Editing a nanobody against an ancillary SecYEG translocon subunit

The target is the ancillary SecYEG translocon subunit from Pseudomonadota.

Target sequence: MVTYNHEDQEKVDGFKGWWDKYGTAIVIIMTGMLATAGAIKAWEYYQQKQAQQAGDLYVLLKQVQAGNDSEKINDTAQLLMQGYSSSGYAPRAALIAAQADAHAGNNKRAIQNLQWILDHAKETEMRDLARLRISGILLDEGKYDEALRFLDDGYSEAFSGLYLDRKGDIQVATQRISEARLSYQEAINALDKSNNYYNIVQMKLDGLGNSE

Starting nanobody, numbered sequentially along the chain: EVQLVESGGGLVQPGGSLRLSCAASGRPISTMRMAWYRQAPGKGRELVAGISIGGIIDYADSVKGRFTISRDNAKNTLYLQMNSLRPEDTAVYYCAARVVYRPGGGGGGYSFKDYWGQGTLVTVSS

This is the structural model for those sequences.
């Protein structure tokens, strides 16, 4: 009687034996892979949403920056800094807020926003710029030793001219004219001659006079 | 919609203390910049103290060391503790909130909305 094919029954028994042996493990592995893939896709969507929301807030920040309203600038920057602290927009928002605060005469808040950059920014250049700005505010307040301490940390080569220039400014303010002359000269040596800032530092050096 | 209701104003002797309260509704206080303003007779409205969303506090120079701003997120209430009161502190005190929000339609950017309370009178007089 050829109702059943021996090869067909053998194939069915082979699949059943194989599935009985490995089926649970395969289901667990496949479920784990699907869950992992789902988690990766959910994370990618979340990251895209976060980046878009941070970008939209930064657009508002740039709009209110044009209006020079330091309170609205800070309100927007605080949302970026607190809600999107891992975004590249957050340190830039803090810098914009600090500039607005300094222009409005609120040096305490300006330094607080710059300190936030030192504490949270991943980019070395943002931290270097924040220290430079803090030293400038402290110099304007006559806190010369504090201003110098912010310049003593390491900084990238791209910032060496700016840091040396600031050091010169502090040395002029403390009547250390010979040291200031050296600092400005070193700043000039570090700056690109095509940079308009080079000419500003050269003018400051020339203004110290020559004690020949 | 955010509503702000001030309370705690009144008459007090010089050197005395008052605590102003501002009950907020419609939105968590932790999501808004909160501030106290005051307006003395014949003068413009001036900032007294502010607290940012992130908790950064700022005071007018005239009140530093005497006034303390705080918020209680659980009660959704902003406070101003006023100590060592002087006659020149006499004014109507206003609670203010600033919200950054997304106007309808999903495709737009963020915008600002300011909310004000009706004010509470503080009189410092012997």
């Amino acid at each position: 009687m050829v109702t059943y094919n021996h090869e067909d029954q053998e194939k069915v028994d082979g699949f059943k034996g194989w599935w009985d042996k490995y089926g649970t493990a395969i289901v667990i592995i496949m479920t784990g892979m699907l869950a992992t893939a789902g988690a990766i896709k959910a994370w990618e969507y979340y990251q895209q949403k976060q980046a878009q929301q941070a970008g939209d807030l930064y657009v508002l920040l740039k709009q209110v920056q044009a209006g020079n309203d330091s309170e609205k600038i800070n309100d927007t920057a605080q949302l970026l800094m607190q809600g999107y602290s891992s975004s590249g927009y957050a340190p830039r928002a803090a810098l914009i807020a600090a500039q607005a605060d300094a222009h409005a005469g609120n040096n305490k808040r300006a330094i607080q926003n710059l300190q936030w950059i030192l504490d949270h920014a991943k980019e070395t250049e943002m931290r270097d710029l924040a220290r430079l700005r803090i030293s400038g505010i402290l110099l304007d307040e006559g806190k010369y030793d504090e201003a110098l301490r912010f310049l003593d940390d390491g900084y990238s080569e791209a910032f060496s001219g700016l840091y040396l220039d600031r050091k010169g400014d502090i040395q002029v303010a403390t009547q250390r004219i010979s040291e200031a002359r050296l600092s400005y000269q070193e700043a000039i040596n570090a700056l690109d001659k095509s940079n308009n800032y080079y000419n500003i530092v050269q003018m400051k050096l020339d203004g110290l006079g020559n004690s020949e | 919609e955010v509503q702000l209701v001030e309370s705690g104003g009144g008459l007090v002797q010089p050197g005395g203390s008052l605590r102003l309260s501002c009950a907020a509704s419609g939105r968590p206080i932790s999501t808004m910049r909160m501030a106290w303003y005051r307006q003395a007779p014949g003068k413009g409205r001036e900032l007294v103290a502010g607290i940012s969303i992130g908790g950064i506090i700022d005071y007018a120079d005239s009140v530093k060391g005497r006034f303390t701003i705080s918020r209680d997120n659980a009660k959704n209430t902003l406070y101003l503790q006023m100590n060592s009161l002087r006659p020149e502190d006499t004014a109507v005190y206003y609670c203010a909130a600033r919200v950054v929000y997304r106007p309808g339609g999903g495709g737009g950017g963020y915008s600002f909305k300011d909310y004000w309370g009706q004010g509470t009178l503080v009189t410092v007089s012997s």

All structures and binding changes here are computed predictions, not lab measurements.

1. The first mutant changes the binder's I to T at position 56, in CDR2, and Y to V at position 110, in CDR3. The starting design cannot be placed reliably on the target, so its contacts are unknown. Do these edits make it bind less effectively? Result: Yes, less effectively, by prediction. This mutant's placement is also uncertain, and the starting design remains the current lead.

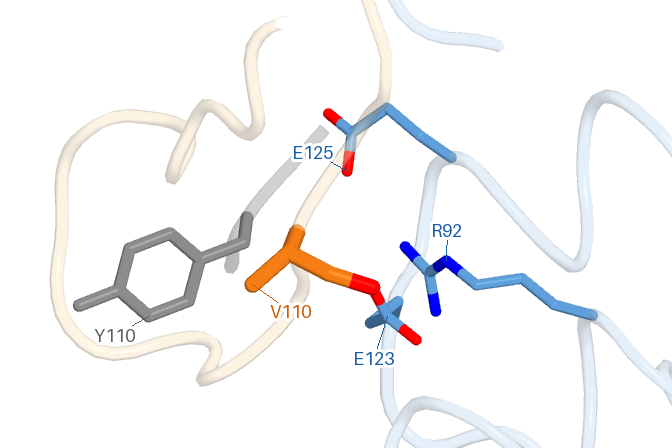
Y to V at position 110 (old side chain gray, new orange) with target R92, E123 and E125 (blue), the old binder overlaid on the new pose. Here and below, any dashes link polar atoms that lie close in one sampled model; only those that persist from model to model count as bonds in the text.

2. Does I to A at position 53, a CDR2 residue with no known partners in the current lead, loosen the binder's hold? Result: Yes, the predicted hold is reduced. Losing hydrophobic surface may matter, but there are no dependable contacts to confirm it.

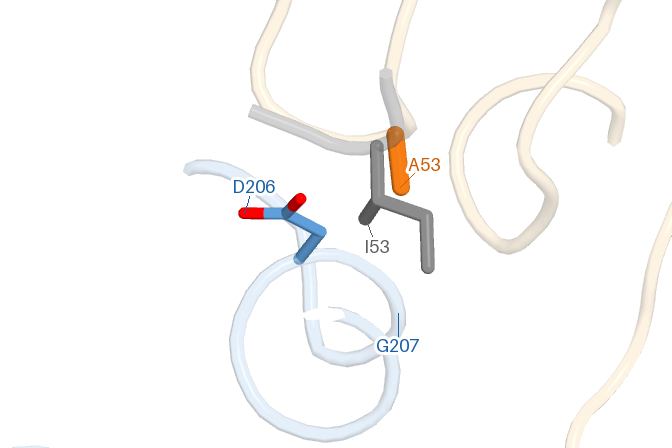
I to A at position 53 with target D206 and G207, the old binder overlaid on the new pose.

3. Is G to K at position 108, which adds a long, positive side chain to CDR3, likely to harm binding? Result: No, it is predicted to be roughly neutral. The binder still has no clear placement, and the edit is not kept.

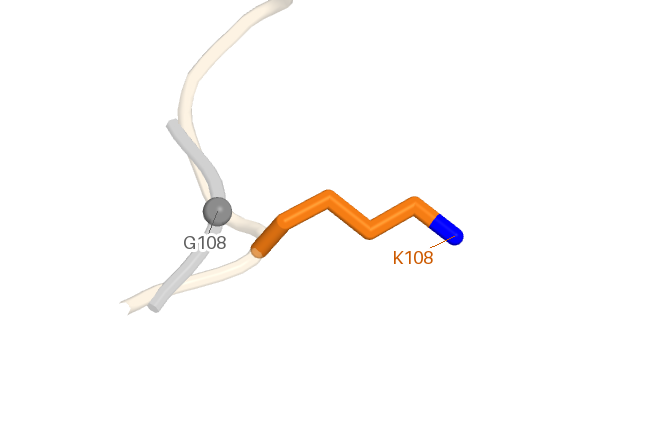
G to K at position 108, with no target residue near enough to draw.

4. This mutant pairs G to S at position 54, in CDR2, with R to N at position 102, in CDR3. Is the binder less effective? Result: Yes, it is expected to bind less well. It gives up a flexible glycine and a positive charge together, so neither can be singled out.

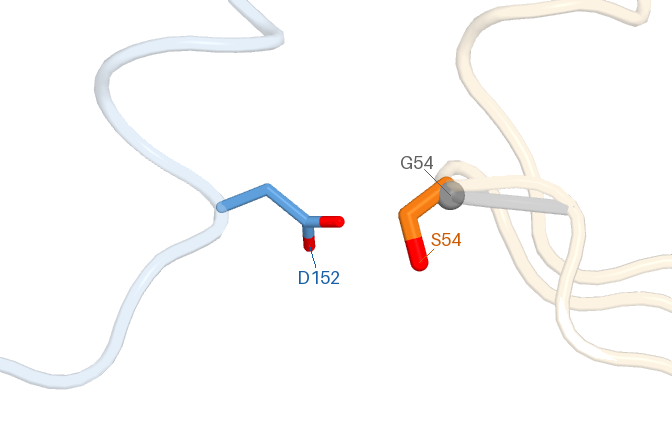
G to S at position 54 with target D152, the old binder overlaid on the new pose.

5. Do Y to T at position 110 and F to I at position 112 weaken the grip on the target? Result: Yes, the modelled grip weakens. Two CDR3 rings become smaller, branched side chains, which may offer less packing surface, though the pose is too uncertain to tell.

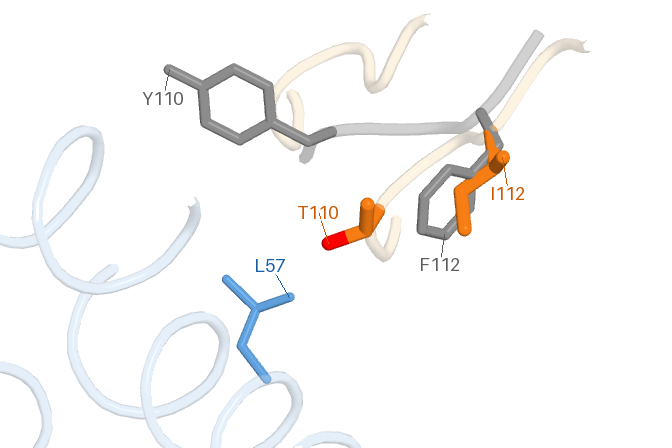
Y to T at position 110 and F to I at position 112 with target L57, the old binder overlaid on the new pose.

6. Are R to P at position 98 and F to Y at position 112, both in CDR3, likely to be harmful? Result: Yes, the prediction is unfavorable. Proline removes a charge and constrains the backbone, while tyrosine adds a hydroxyl. Without a trustworthy pose, either could be responsible.

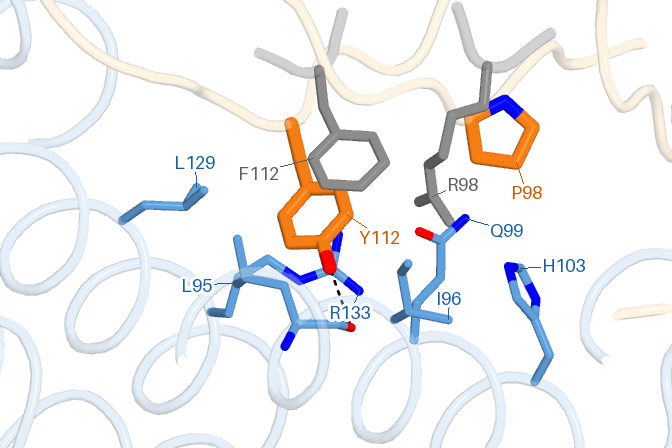
R to P at position 98 and F to Y at position 112 with target L95, I96, Q99, H103, L129 and R133, the old binder overlaid on the new pose.

7. Does R to Y at position 102 render the binder less effective? Result: Yes, computed binding is poorer. No reliable contacts emerge, but this lone edit suggests that the position prefers a positive charge to a ring.

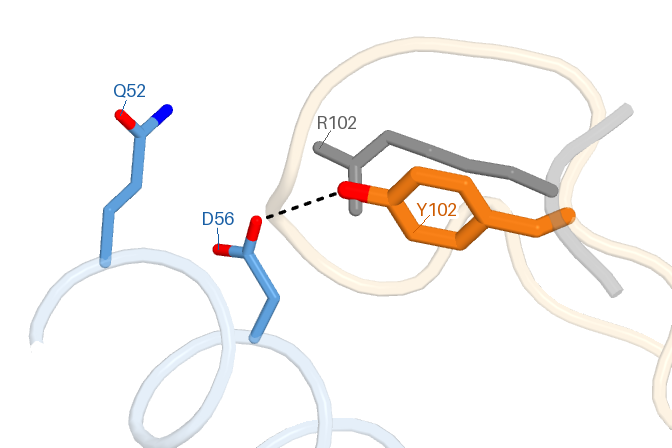
R to Y at position 102 with target Q52 and D56.

8. Does V to I at position 100, a CDR3 residue with no known partners in the current lead, reduce the hold? Result: No, the predicted hold becomes far firmer. The binder now takes a definite pose, with its I100 resting against the target's helical residues D75, T76 and L79. The extra carbon probably fills space that valine cannot. This mutant becomes the current lead.

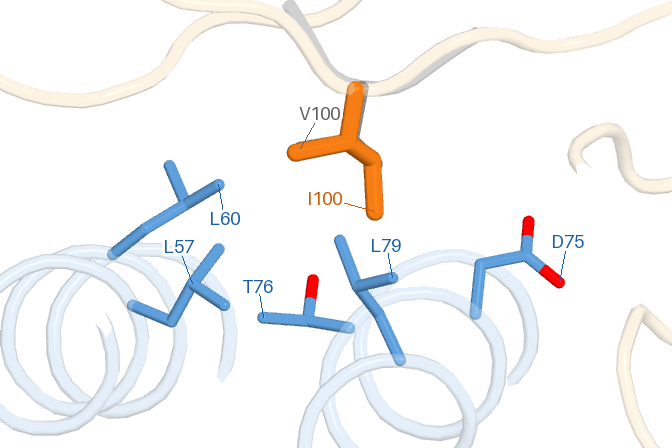
V to I at position 100 with target L57, L60, D75, T76 and L79.

9. Next come Y to F at position 110 and S to T at position 111. Binder Y110 lies against target D56, L57 and L60, while S111 has no consistent partner. Is the pair likely to hurt? Result: No, it is predicted to help. F110 meets target Q53, D56 and L57, and T111 just grazes target L60. Dropping the hydroxyl may let the ring settle better on this helix, but the two edits' effects cannot be separated. Both join I100 in the current lead.

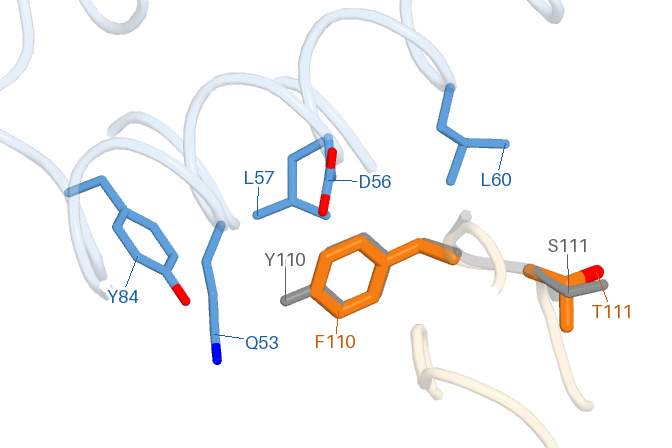
Y to F at position 110 and S to T at position 111 with target Q53, D56, L57, L60 and Y84.

10. This mutant has D to L at position 58, in CDR2, and R to L at position 98. Binder D58 forms a salt bridge with target R109 and a hydrogen bond with N106, despite sitting near the target's negative E71. Binder R98 lies along target K72 and forms a salt bridge with D75. Is binding less effective? Result: Yes, far less, by prediction, and the edits are dropped. The binder no longer has a definite pose, plausibly because leucine can replace neither charge pair.

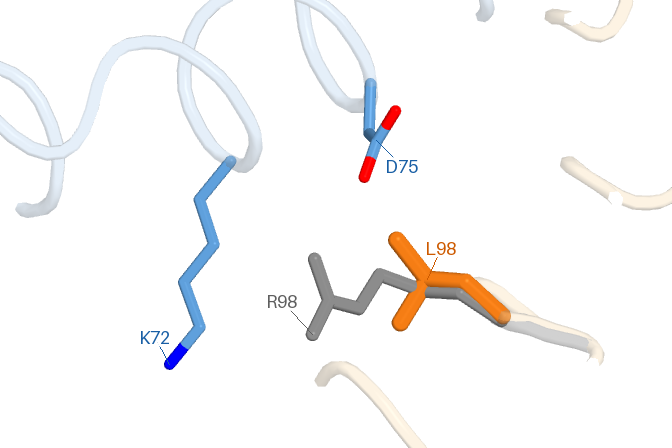
R to L at position 98 with target K72 and D75, the mutant overlaid on the earlier design's pose.

11. Binder R102 forms a salt bridge with target D56. Does R to G at position 102 loosen the hold? Result: Yes, the modelled hold is greatly reduced. Glycine makes no lasting contact, and binder R33 now sits near the target's similarly positive R109. The lost bridge is the likely cause, perhaps compounded by a floppier loop.

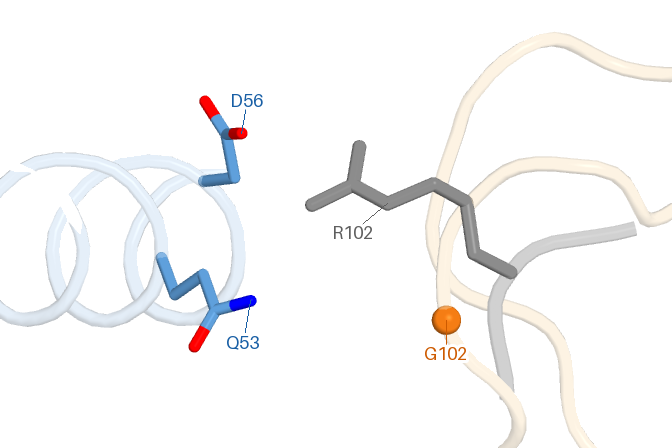
R to G at position 102 with target Q53 and D56.

12. Binder F112 nestles against target L60, V64 and K72. Is F to N at position 112 likely to be harmful? Result: Yes, it is predicted to be very harmful. The pose becomes uncertain. Small, polar asparagine is presumably a poor match for leucine, valine and the hydrocarbon stem of lysine.

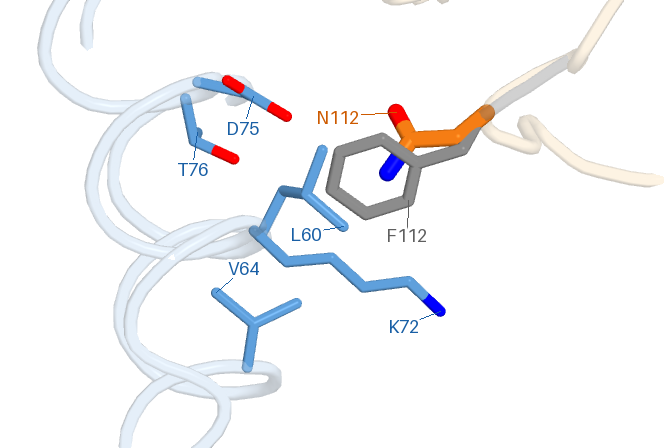
F to N at position 112 with target L60, V64, K72, D75 and T76, the mutant overlaid on the earlier design's pose.

13. Here the edits are G to A at position 54 and I to R at position 56. The backbone of binder G54 hydrogen-bonds to target Q78, and binder I56 leans on target R109. Do they make the binder less effective? Result: Yes, expected binding declines. A54 only brushes target Q78 and Q82. R56 hydrogen-bonds to target N113 but puts a positive charge against R109. Binder S52 and I53 also lose their packing, so repulsion, a shifted CDR2 or both may be at work.

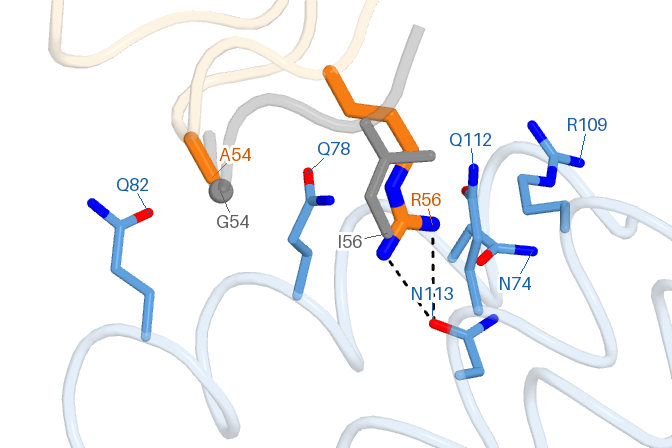
G to A at position 54 and I to R at position 56 with target N74, Q78, Q82, R109, Q112 and N113.

14. Binder F110 covers target Q53, D56 and L57. Does F to L at position 110 weaken the grip? Result: Yes, the predicted grip is much weaker. Leucine still reaches target D56, L57 and L60, but contacts shift elsewhere. Binder I56 gains target Q78 and binder I100 gains target L60, while CDR2 loses the packing of S52 and the backbone bond of G54 with Q78, plus the contact of I53 with target Q82. A flat ring may seat the whole binder in a way that leucine cannot.

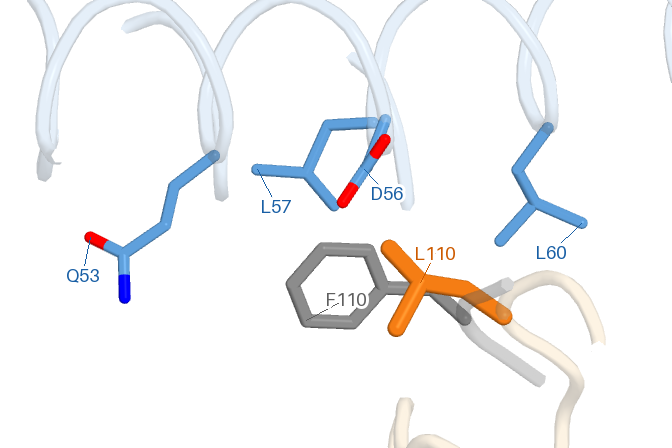
F to L at position 110 with target Q53, D56, L57 and L60.

15. This mutant combines S to H at position 52 with G to S at position 54. Both original binder residues hydrogen-bond to target Q78. Is binding likely to suffer? Result: Yes, it suffers in the prediction. H52 hydrogen-bonds to target D75, and S54 bonds to target Q78 and touches Q82, but binder I53 comes off target L79 and Q82. The new polar contacts apparently fail to repay that lost packing.

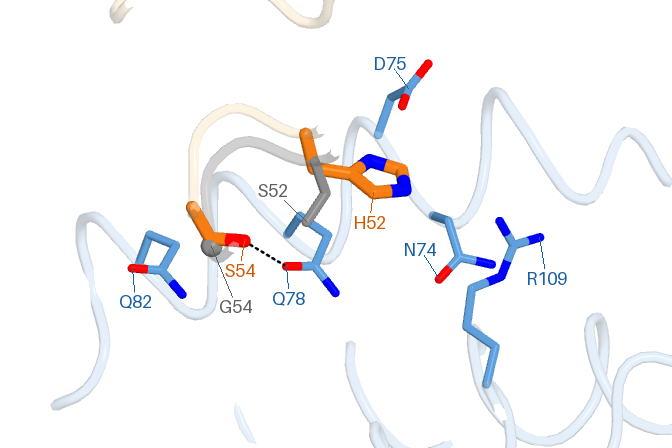
S to H at position 52 and G to S at position 54 with target N74, D75, Q78, Q82 and R109.

16. Binder F110 touches target Q53, D56 and L57, and binder F112 touches target L60, V64 and K72. Does F to W at both positions 110 and 112 make binding less effective? Result: Yes, computed binding falls. W110 hydrogen-bonds to the backbone of target Q53 and spreads across D56, L57, L60, L79 and Y84. W112 keeps the same partners, and binder R102 gains target Q53. These richer contacts do not explain the decline.

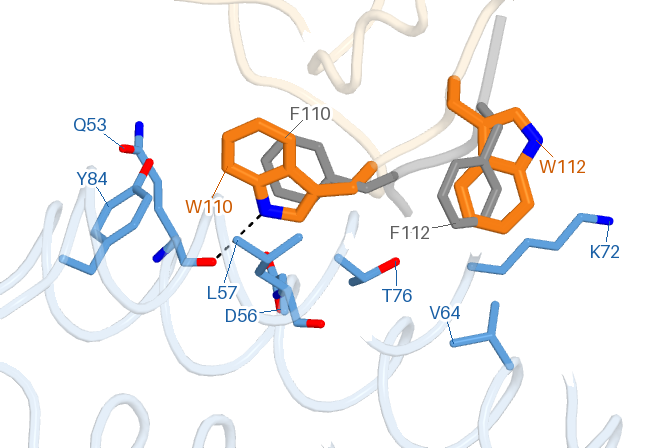
F to W at positions 110 and 112 with target Q53, D56, L57, V64, K72, T76 and Y84.

The best design overall is mutant 9, carrying V to I at position 100, Y to F at position 110 and S to T at position 111. It is predicted to bind far better than the start, with moderate confidence in its modelled interface.

Final sequence: EVQLVESGGGLVQPGGSLRLSCAASGRPISTMRMAWYRQAPGKGRELVAGISIGGIIDYADSVKGRFTISRDNAKNTLYLQMNSLRPEDTAVYYCAARVIYRPGGGGGGFTFKDYWGQGTLVTVSS

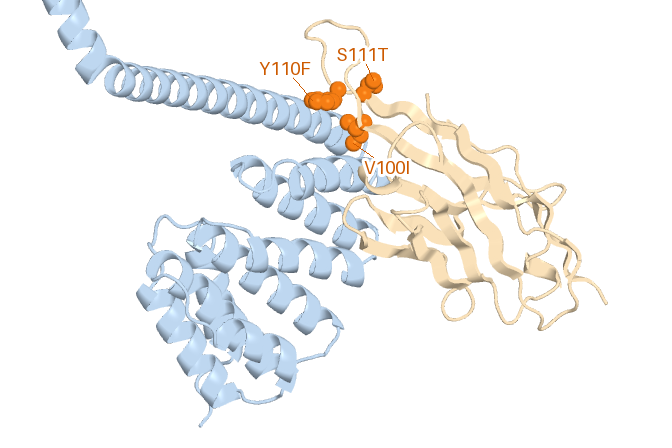
The final complex, with the target pale blue, the binder pale orange and the side chains that differ from the start as orange spheres.

So what does this target want? The predictions favor well-fitted hydrophobic side chains from CDR3 on its helices: isoleucine at position 100 against target D75, T76 and L79, phenylalanine at 110 against Q53, D56 and L57, and phenylalanine at 112 against L60, V64 and K72.

Around these, they favor complementary charges. Binder R102 pairs with target D56, binder R98 with target D75, and binder D58 with target R109, though the last two were only removed alongside another edit. Binder R33 in CDR1, never edited, bridges to target E71 and D75. In CDR2, the favored arrangement keeps small S52 and G54 beside target Q78, I53 on target L79 and Q82, and uncharged I56 on target R109.

The predictions argue against removing the charge at binder position 102, trimming 53 to alanine, or replacing the rings with leucine at 110 or asparagine at 112. On the weaker evidence of paired edits, they also discourage enlarging 52 and 54, placing arginine at 56, and turning both rings into tryptophan, even where that adds contacts.